An antibody Fv against a Bacteroidota polymer-forming cytoskeletal protein

The site on this polymer-forming cytoskeletal protein from Bacteroidota is made largely of strands, dotted with carboxylates, basic side chains, threonines and glycines. Water solvates such a surface well, so a binder has to compensate for each polar group it covers, with little hydrophobic area to draw on.

Target sequence: MFNKQTPDNNQMKVQQTNSSTPNSNAVNIIGQGTSIQGEIVCDGDIRIDGMVKGTVTSKAKIVIGVTGSVDGDIICDNADISGKIFGTVEVDELLFLKSSAYIEGNITTGKFVVETGAKFNGSCRMGVKEIKPGEKRDTQQELRKEAV

Starting Fv: VH: DVQLQESGPSLVKPSQTLSLTCSVTGDSKILRSWSWIRKFPGNRLEYMGFVLRNGNSYYNPSLKSRISITRDTSKNQYYLDLNSVTTEDTATYYCANLPLNYWGQGTLVTVSA VL: DIVLTQSPATLSVTPGNSVSLSCRASQSVSRNLHWYQQKSHESPRLLIKYADNLESGIPSRFSGSGSGTDFTLSINSVETEDFGMYFCQQPFNTLTTFGGGTKLEIK

This is the structural model for those sequences.
């Protein structure tokens, strides 16, 4: 049995790790010189300074460092990009392209911020709530949200 | 394992609204956004649009005045509403995640009087 | 809209032989081209992402190549379970589009 901490001594009450909240004490780092082919799925933040061919999914934030690259998809709530992405970027809230960033592909994001020097070749859609022609209220979306 | 299942009517009359539900089961916490795709007789595929987990959506311009894609995250359900259908809307309808690597089984919808 | 043209429309092959399927885009999509297989009464199955990235669980006899406007799906030593429809898809634009498909059938 590897040196595994048991969570039944009450620290879990302060650090709720349920559902969509990432563990604030956990950091996932893929270091420079590491190559991964496959899928990475994590609940918390992840920083990538190595190479990934495949999909990176996080419930929280993905950070691609200057040496990092992803050939495939990234899917998350928020992303800070300083490295390279060849593929699709799906970000629920904020995608931030730092000055050394290079993206070639399709971006779907809530908000899109681009520093001077960042490069992007492809398509981008910033999500907005669709309103049917002639409809001025958001009642349908509120009713579907309330049906939660 | 993530599974997607379409449900709704198999027959709809012209001028009515086609309403379909996509139910997601299994470990769906990695899937964030949902698409609807249809396949016409003759094997032509058409991307209809998507909804993000935050409720924002995008629609194929050819359907924009008629289509609504919405979600209910508490039920893990996603919805397609297509208004004012005609016989040309007869197709097999699929739900899938946004990058299209998980697909439902599809449901055939026939539009006829 | 980005139009994807697949050729040939139908390809007849004896099991054990190798084949190549073509997808041509009306404008560059860089490496943003996916390949799907669809058998009768099934949903599409993703085979290849981003021109040449083989999906997990897909046999290694499948491979993809190409960039820009010209893309190829290759099947080395076709097996009987490989018969069916093959579609290409570009996710480069927000409006994704599909090719018209290639039917792979037994000769």
């Amino acid at each position: 049995m590897f040196n595994k901490q048991t969570p039944d001594n009450n620290q879990m009450k302060v650090q709720q790790t349920n559902s969509s909240t990432p563990n604030s004490n956990a950091v996932n780092i893929i270091g420079q010189g590491t190559s991964i082919q496959g899928e990475i799925v994590c609940d918390g933040d992840i920083r990538i300074d190595g190479m990934v061919k495949g999909t990176v999914t996080s419930k929280a934030k993905i950070v691609i460092g200057v040496t990092g690259s992803v050939d495939g998809d990234i899917i998350c709530d928020n992303a800070d990009i300083s490295g390279k992405i060849f593929g699709t970027v799906e970000v629920d809230e904020l995608l931030f392209l730092k000055s050394s960033a290079y993206i070639e592909g399709n971006i779907t994001t809530g908000k899109f911020v681009v520093e001077t020097g960042a490069k992007f070749n492809g398509s981008c859609r910033m999500g907005v709530k669709e309103i049917k022609p002639g409809e001025k209220r958001d009642t349908q979306q509120e009713l579907r949200k309330e049906a939660v | 394992d993530v599974q997607l299942q379409e449900s709704g009517p198999s027959l709809v009359k012209p001028s009515q609204t086609l309403s379909l539900t996509c139910s997601v089961t299994g470990d769906s916490k990695i899937l964030r956004s949902w698409s609807w795709i249809r396949k016409f007789p003759g094997n032509r595929l058409e991307y209809m649009g998507f909804v993000l987990r935050n409720g924002n959506s995008y629609y194929n311009p050819s359907l924009k005045s008629r289509i609504s894609i919405t979600r209910d995250t508490s039920k893990n359900q996603y919805y397609l509403d297509l208004n004012s259908v005609t016989t040309e809307d007869t197709a097999t309808y699929y739900c899938a995640n946004l990058p299209l690597n998980y697909w439902g089984q599809g449901t055939l919808v026939t539009v006829s009087a | 809209d980005i139009v994807l043209t697949q050729s040939p429309a139908t390809l007849s092959v004896t099991p054990g032989n190798s084949v190549s399927l073509s997808c041509r885009a009306s404008q560059s999509v860089s490496r943003n081209l996916h390949w799907y297989q669809q058998k009768s009464h099934e949903s599409p199955r993703l085979l290849i992402k981003y021109a040449d990235n083989l999906e997990s669980g897909i046999p290694s006899r499948f491979s993809g190549s190409g960039s820009g406007t010209d893309f190829t799906l290759s099947i080395n030593s076709v097996e009987t379970e490989d018969f069916g429809m093959y579609f290409c898809q570009q996710p480069f634009n927000t409006l994704t589009t599909f090719g018209g498909g290639t039917k792979l059938e037994i000769k």

Every structure here is modeled, and every effect on binding is a prediction rather than a measurement. The prefixes H: and L: mark the binder's heavy and light chains, and unprefixed residues belong to the target. Numbering is sequential along each chain rather than following an antibody scheme. Each mutant is made from, and compared with, the incumbent, the best design so far.

1. The combination of H:Y58K, L:R31V and L:N53W is computed to be unfavorable. In the starting design, H:Tyr58 lies against Arg125, L:Arg31 forms a salt bridge with Asp71, and L:Asn53 rests on Lys53. The mutant cannot be placed reliably, but putting lysine beside Arg125 and removing the partner of Asp71 are both plausible costs.

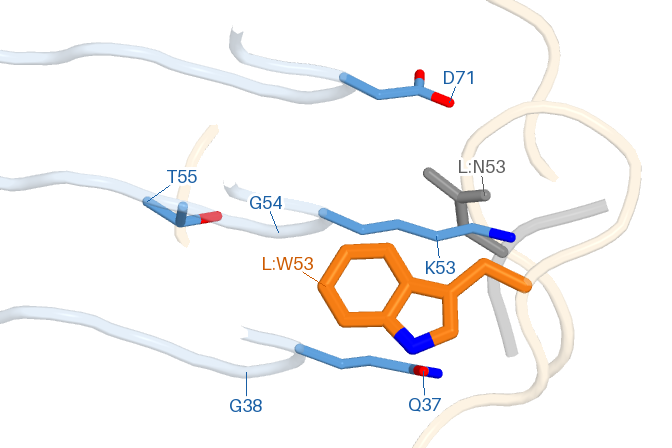
L:N53W laid onto the earlier pose near Gln37, Lys53 and Thr55, with the old side chain gray, the new one orange and target residues blue. Throughout, dashed lines are the polar contacts of just the one model drawn; the text goes by what most predictions agree on, which may be fewer bonds.

2. With H:L52R and H:Y58F, the mutant is expected to be a stronger binder, and it becomes the incumbent. In CDR-H2, H:Leu52 touched only Thr108, whereas arginine keeps that contact and forms salt bridges with Glu90 and Asp92. H:Phe58 covers Arg125 as the tyrosine did, and the H:Ser57 backbone gains a hydrogen bond to Arg125. Charge pairing is an attractive explanation, although the changes are not tested separately.

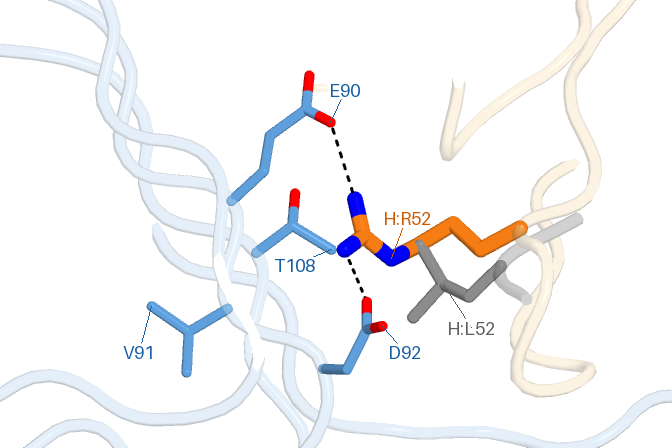
H:L52R with Glu90, Val91, Asp92 and Thr108.

3. For H:N54H, H:Y102K and L:R31T together, the predicted effect is strongly negative. H:Asn54 hydrogen-bonded to the Asp92 backbone and L:Arg31 paired with Asp71, while H:Tyr102 had no consistent contact. Losing those polar interactions may matter, but no dependable model of the complex emerges.

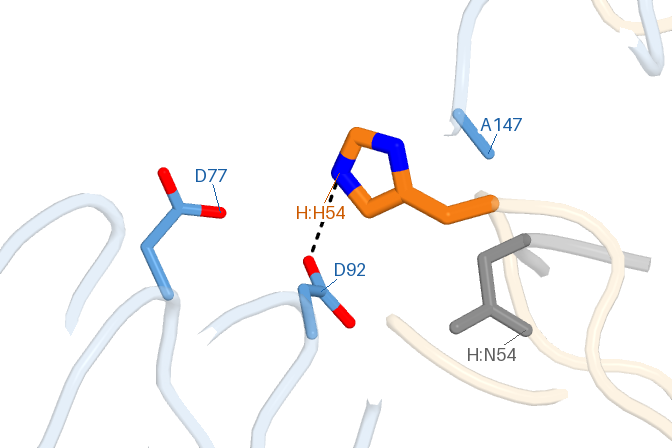
H:N54H near Asp77 and Asp92.

4. Pairing H:R52Y with L:K49N is predicted to be harmful. H:Tyr52 still lies against Glu90 and Thr108 but cannot form the arginine's salt bridges. In the framework, L:Asn49 gives up the lysine's bonds to Asp73 and Thr55. H:Arg32 also leaves Ser58, Ile75 and Asp77 and picks up Glu39. Withdrawing positive charge from acidic patches probably contributes.

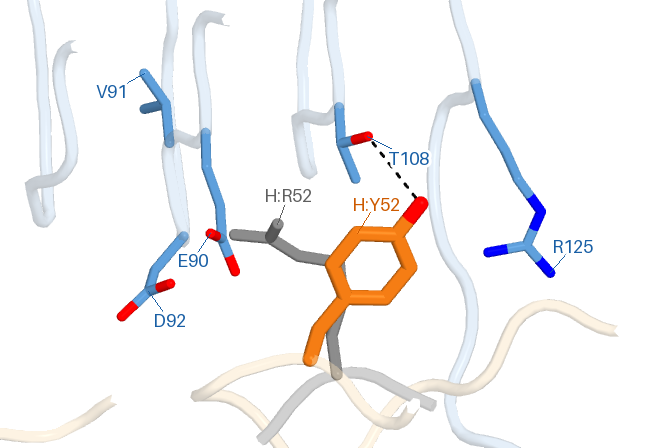
H:R52Y with Glu90, Asp92, Thr108 and Arg125.

5. The mutant carrying H:S33F and H:R53S is expected to be a weaker binder. In CDR-H1, the hydrogen bond from H:Ser33 to Glu90 gives way to a phenyl ring against Glu90 and Thr108. H:Ser53 lacks the arginine's salt bridges to Asp77 and Asp92, and H:Asn54 releases the Asp92 backbone. Either covering a carboxylate with a nonpolar ring or losing the charge could be responsible.

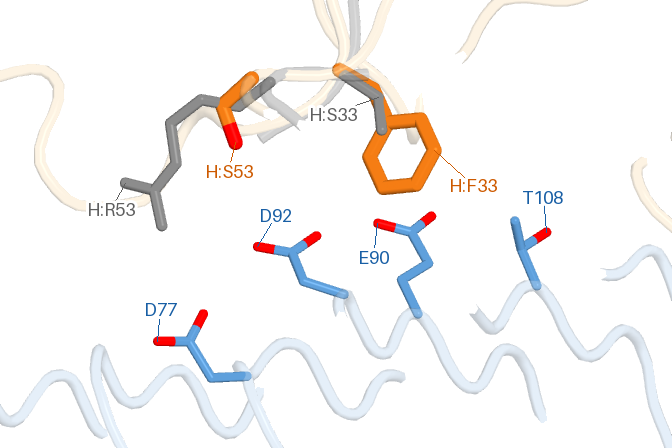
H:S33F and H:R53S with Asp77, Glu90, Asp92 and Thr108.

6. Together, H:R32T, H:S57G and H:F58M are computed to be highly unfavorable. H:Arg32 reached across Ile75 and Cys76, bonded to the Ser58 backbone and paired with Asp77 and Asp92. H:Ser57 and H:Phe58 both engaged Arg125. Threonine has neither the arginine's reach nor its charge, and glycine may loosen CDR-H2, but the mutant's placement is too uncertain to divide the blame.

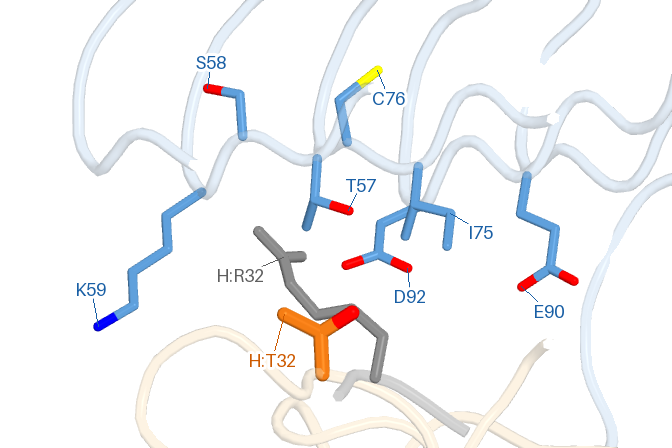
H:R32T among Ser58, Ile75, Cys76 and Asp92.

7. The predicted effect of L:T94V alone is negative. This CDR-L3 threonine only grazed Asn106, Ser123 and Arg125. Valine settles against Arg125, while H:Arg52 loses touch with Thr108. Since threonine and valine are similar in size, these polar surroundings may prefer a hydroxyl to a methyl.

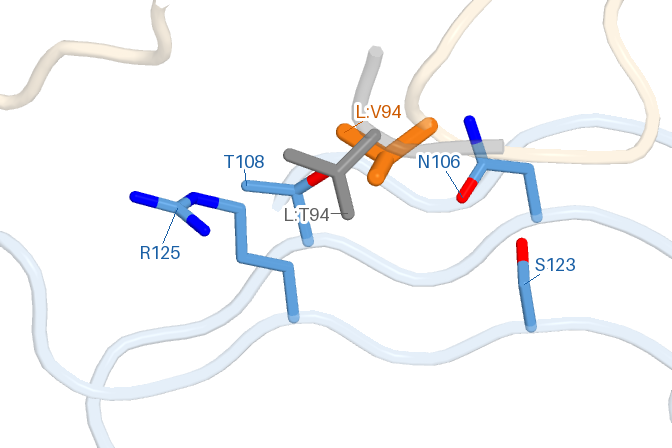
L:T94V with Asn106, Thr108, Ser123 and Arg125.

8. H:R53K is predicted to be harmless, leaving the result about the same and the incumbent in place. The binder shifts, and lysine makes no lasting contact where arginine paired with Asp77 and Asp92. Those salt bridges appear dispensable, perhaps because H:Arg32 serves the same carboxylates.

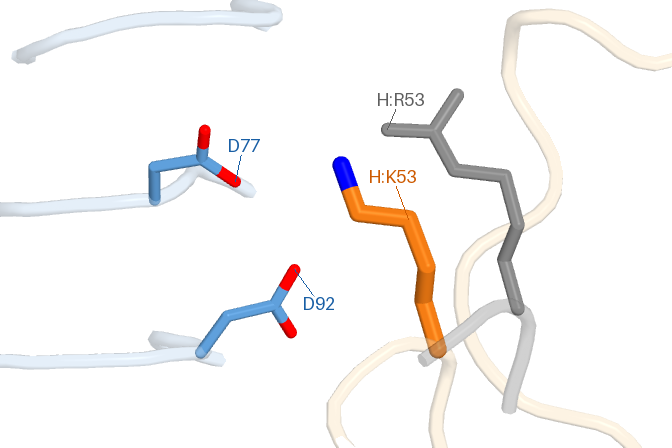
H:R53K beside Asp77 and Asp92.

9. With L:R31E and L:T94I, the Fv is expected to be a much weaker binder. Glutamate puts a like charge where L:Arg31 met Asp71, and isoleucine removes the hydroxyl near Asn106, Ser123 and Arg125. Both could hurt, though there is no trustworthy bound structure to confirm it.

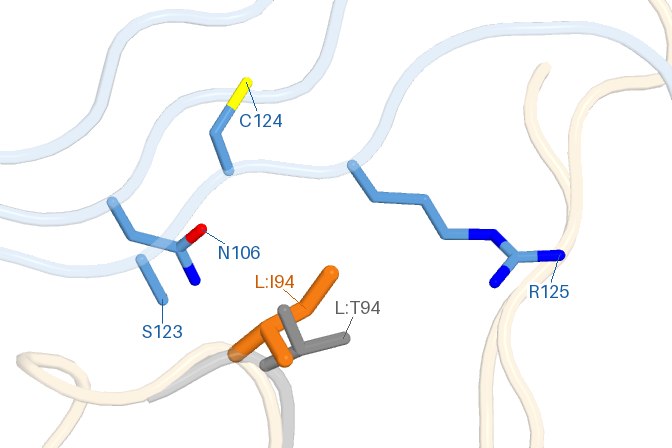
L:T94I near Asn106, Ser123 and Arg125.

10. H:Y59T plus L:F92I is predicted to be very harmful. H:Tyr59 merely brushed Glu130, but L:Phe92 lay over Gly105 and Gly122, with its backbone bonded to Ser123. Glycines leave the strand backbone exposed, which should suit a flat ring better than branched isoleucine. That remains an inference, as the mutant finds no convincing orientation.

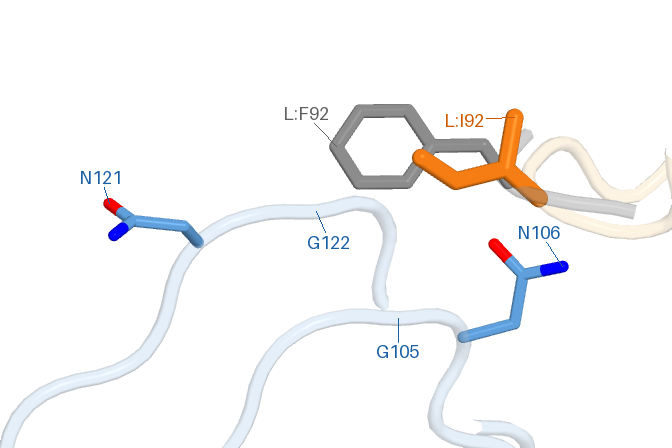
L:F92I with Gly105, Asn106, Asn121 and Gly122.

11. The single change L:F92W is computed to be favorable and is carried forward. Tryptophan preserves the contacts with Gly105, Gly122 and Ser123 and extends to Glu104. The binder shifts, separating H:Ser33 from Glu90, H:Arg52 from Thr108 and L:Arg31 from Asp71. Broader aromatic coverage of the glycine patch seems to outweigh these losses.

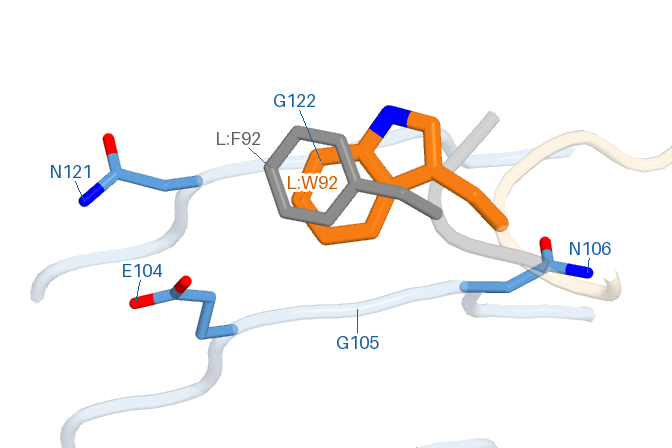
L:F92W with Glu104, Gly105, Asn121 and Gly122.

12. On this new incumbent, the predicted effect of L:T94V is strongly negative. Threonine and valine both rest on Arg125. As the Fv moves, H:Asn54 takes over packing against Asp92 from H:Arg32, and L:Arg31 regains Asp71. The contacts do not explain so large a penalty, but the hydroxyl again appears to matter.

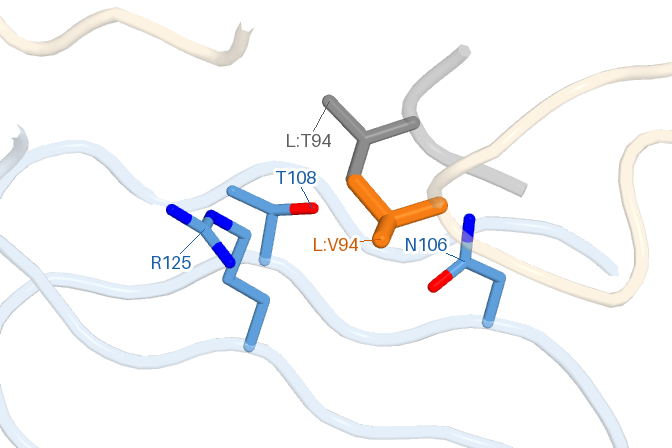
L:T94V beside Asn106, Thr108 and Arg125.

13. Combining H:R52T with H:G55A is computed to be very unfavorable. The salt bridges from H:Arg52 to Glu90 and Asp92 vanish, and H:Ala55 makes no stable contact where glycine skimmed Val128 and Glu130. The binder repositions, bringing H:Lys29 to Lys59 and H:Ser33 to Glu90. Lost charge pairing is a likely cost, and alanine may also strain the loop.

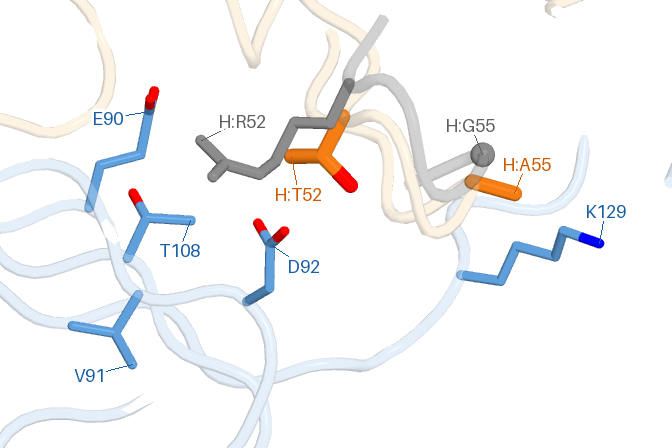
H:R52T and H:G55A with Glu90, Asp92, Thr108 and Lys129.

14. The mutant with H:L98Y, L:R31Y and L:Y50T is expected to be a far weaker binder. H:Leu98 hardly reached Glu90, and L:Arg31 had no regular partner. In CDR-L2, however, L:Tyr50 covered Gly72, Asp73 and Gly87 and hydrogen-bonded to Asp73 and Thr88. Threonine is unlikely to span that patch, and the new tyrosines may crowd the interface, though the bound arrangement is unresolved.

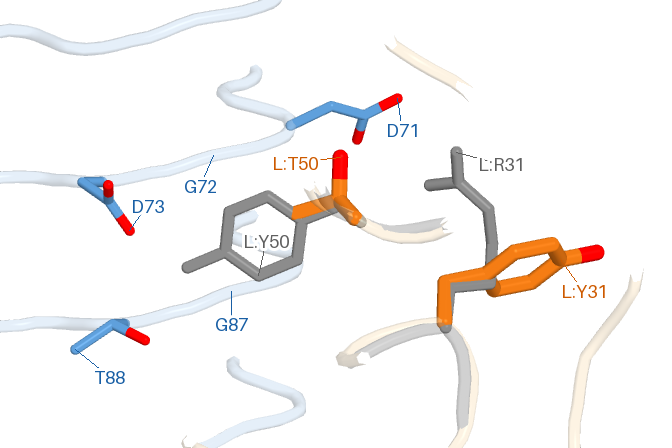
L:Y50T and L:R31Y laid onto the earlier pose near Asp71, Gly72, Asp73, Gly87 and Thr88.

15. H:R52I, L:R31N and L:Y50F are jointly predicted to be very harmful. Isoleucine cannot pair with Glu90 or Asp92, and phenylalanine lacks the tyrosine hydroxyl for bonding to Asp73 and Thr88. L:Arg31 had no persistent contact to lose. Without a reliable structure, the share of each change is unknown.

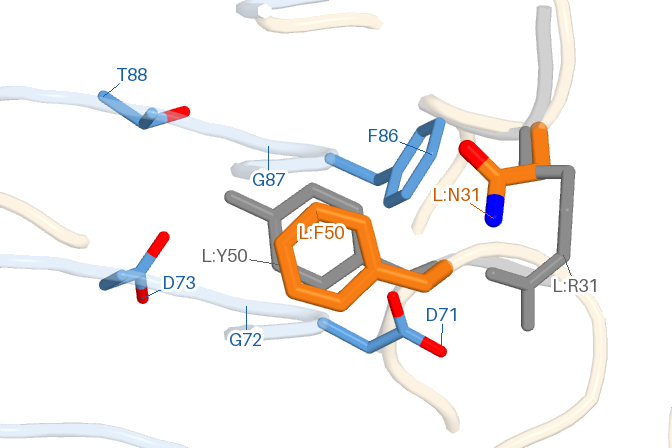
L:Y50F and L:R31N laid onto the earlier pose near Asp71, Asp73, Gly87 and Thr88.

16. For H:S57N, the predicted effect is roughly neutral, and the incumbent stays. The backbone bond to Arg125 survives, while packing against Glu130 is exchanged for a main-chain hydrogen bond with Val128. H:Arg32 also loses its packing against Asp92. This position seems to work mainly through its backbone, which would explain the tolerance.

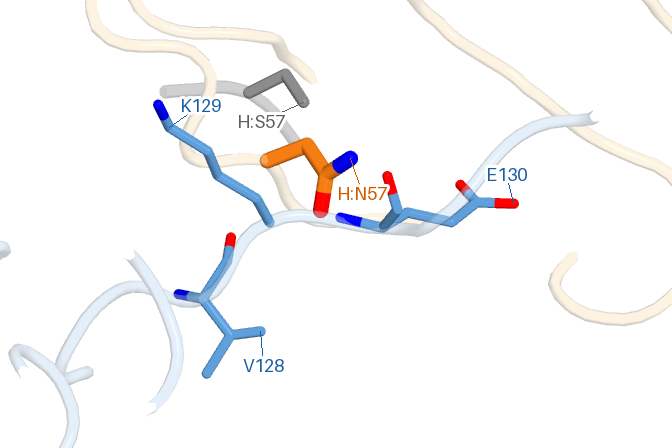
H:S57N with Val128, Lys129 and Glu130.

17. H:I30Y, H:R53K and L:P91A together are predicted to be helpful, and all are kept. H:Ile30 touched only Val41, whereas tyrosine also reaches Thr57 and Lys59 and hydrogen-bonds to Asp43. H:Lys53 drops a marginal contact with Asp92, and L:Ala91 only grazes Thr88 and Asn106, losing the proline's backbone bond to the latter. In the shifted complex, H:Arg52 regains Thr108, L:Asn32 engages Gly87 and L:Lys49 releases Thr55. The tyrosine's wider footprint may contribute, but no mutant isolates it.

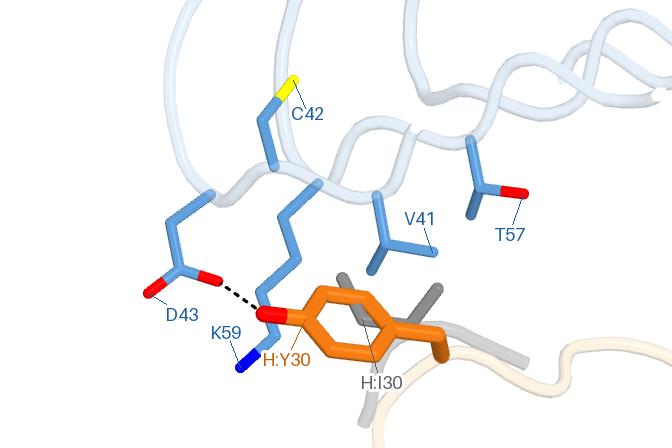
H:I30Y with Val41, Asp43, Thr57 and Lys59.

Mutant 17 is the best design overall and is expected to be a much stronger binder than the start, with a confidently modeled interface. It carries H:I30Y, H:L52R, H:R53K, H:Y58F, L:P91A and L:F92W.

Final Fv: VH: DVQLQESGPSLVKPSQTLSLTCSVTGDSKYLRSWSWIRKFPGNRLEYMGFVRKNGNSFYNPSLKSRISITRDTSKNQYYLDLNSVTTEDTATYYCANLPLNYWGQGTLVTVSA VL: DIVLTQSPATLSVTPGNSVSLSCRASQSVSRNLHWYQQKSHESPRLLIKYADNLESGIPSRFSGSGSGTDFTLSINSVETEDFGMYFCQQAWNTLTTFGGGTKLEIK

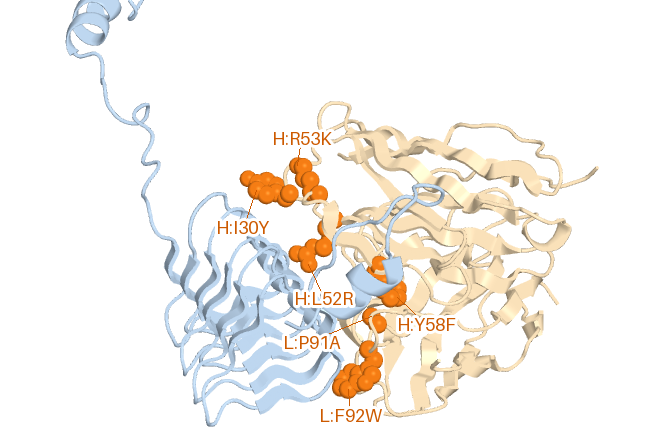
The whole final complex, with the target pale blue, the binder pale orange and side chains that differ from the start as orange spheres.

The predictions favor long, positively charged side chains facing the target's acidic patches: H:Arg32 at Asp77 and Asp92, H:Arg52 at Asp92 beside Thr108, and L:Lys49 at Asp73. They also favor flat aromatic rings over exposed glycines, with L:Trp92 on Gly105 and Gly122, and L:Tyr50 on Gly72 and Gly87, where its hydroxyl finds partners too. H:Tyr30 near Val41 and Asp43 extends the interface, and H:Phe58 and L:Thr94 flank Arg125. Of these preferences, only L:Trp92 and L:Thr94 rest on single changes.

The models argue against stripping those charges, replacing those rings with smaller or branched side chains, or making L:Thr94 nonpolar. They tolerate lysine for H:Arg53 and asparagine for H:Ser57, so a contact seen in a model is not always one that the predicted binding depends on.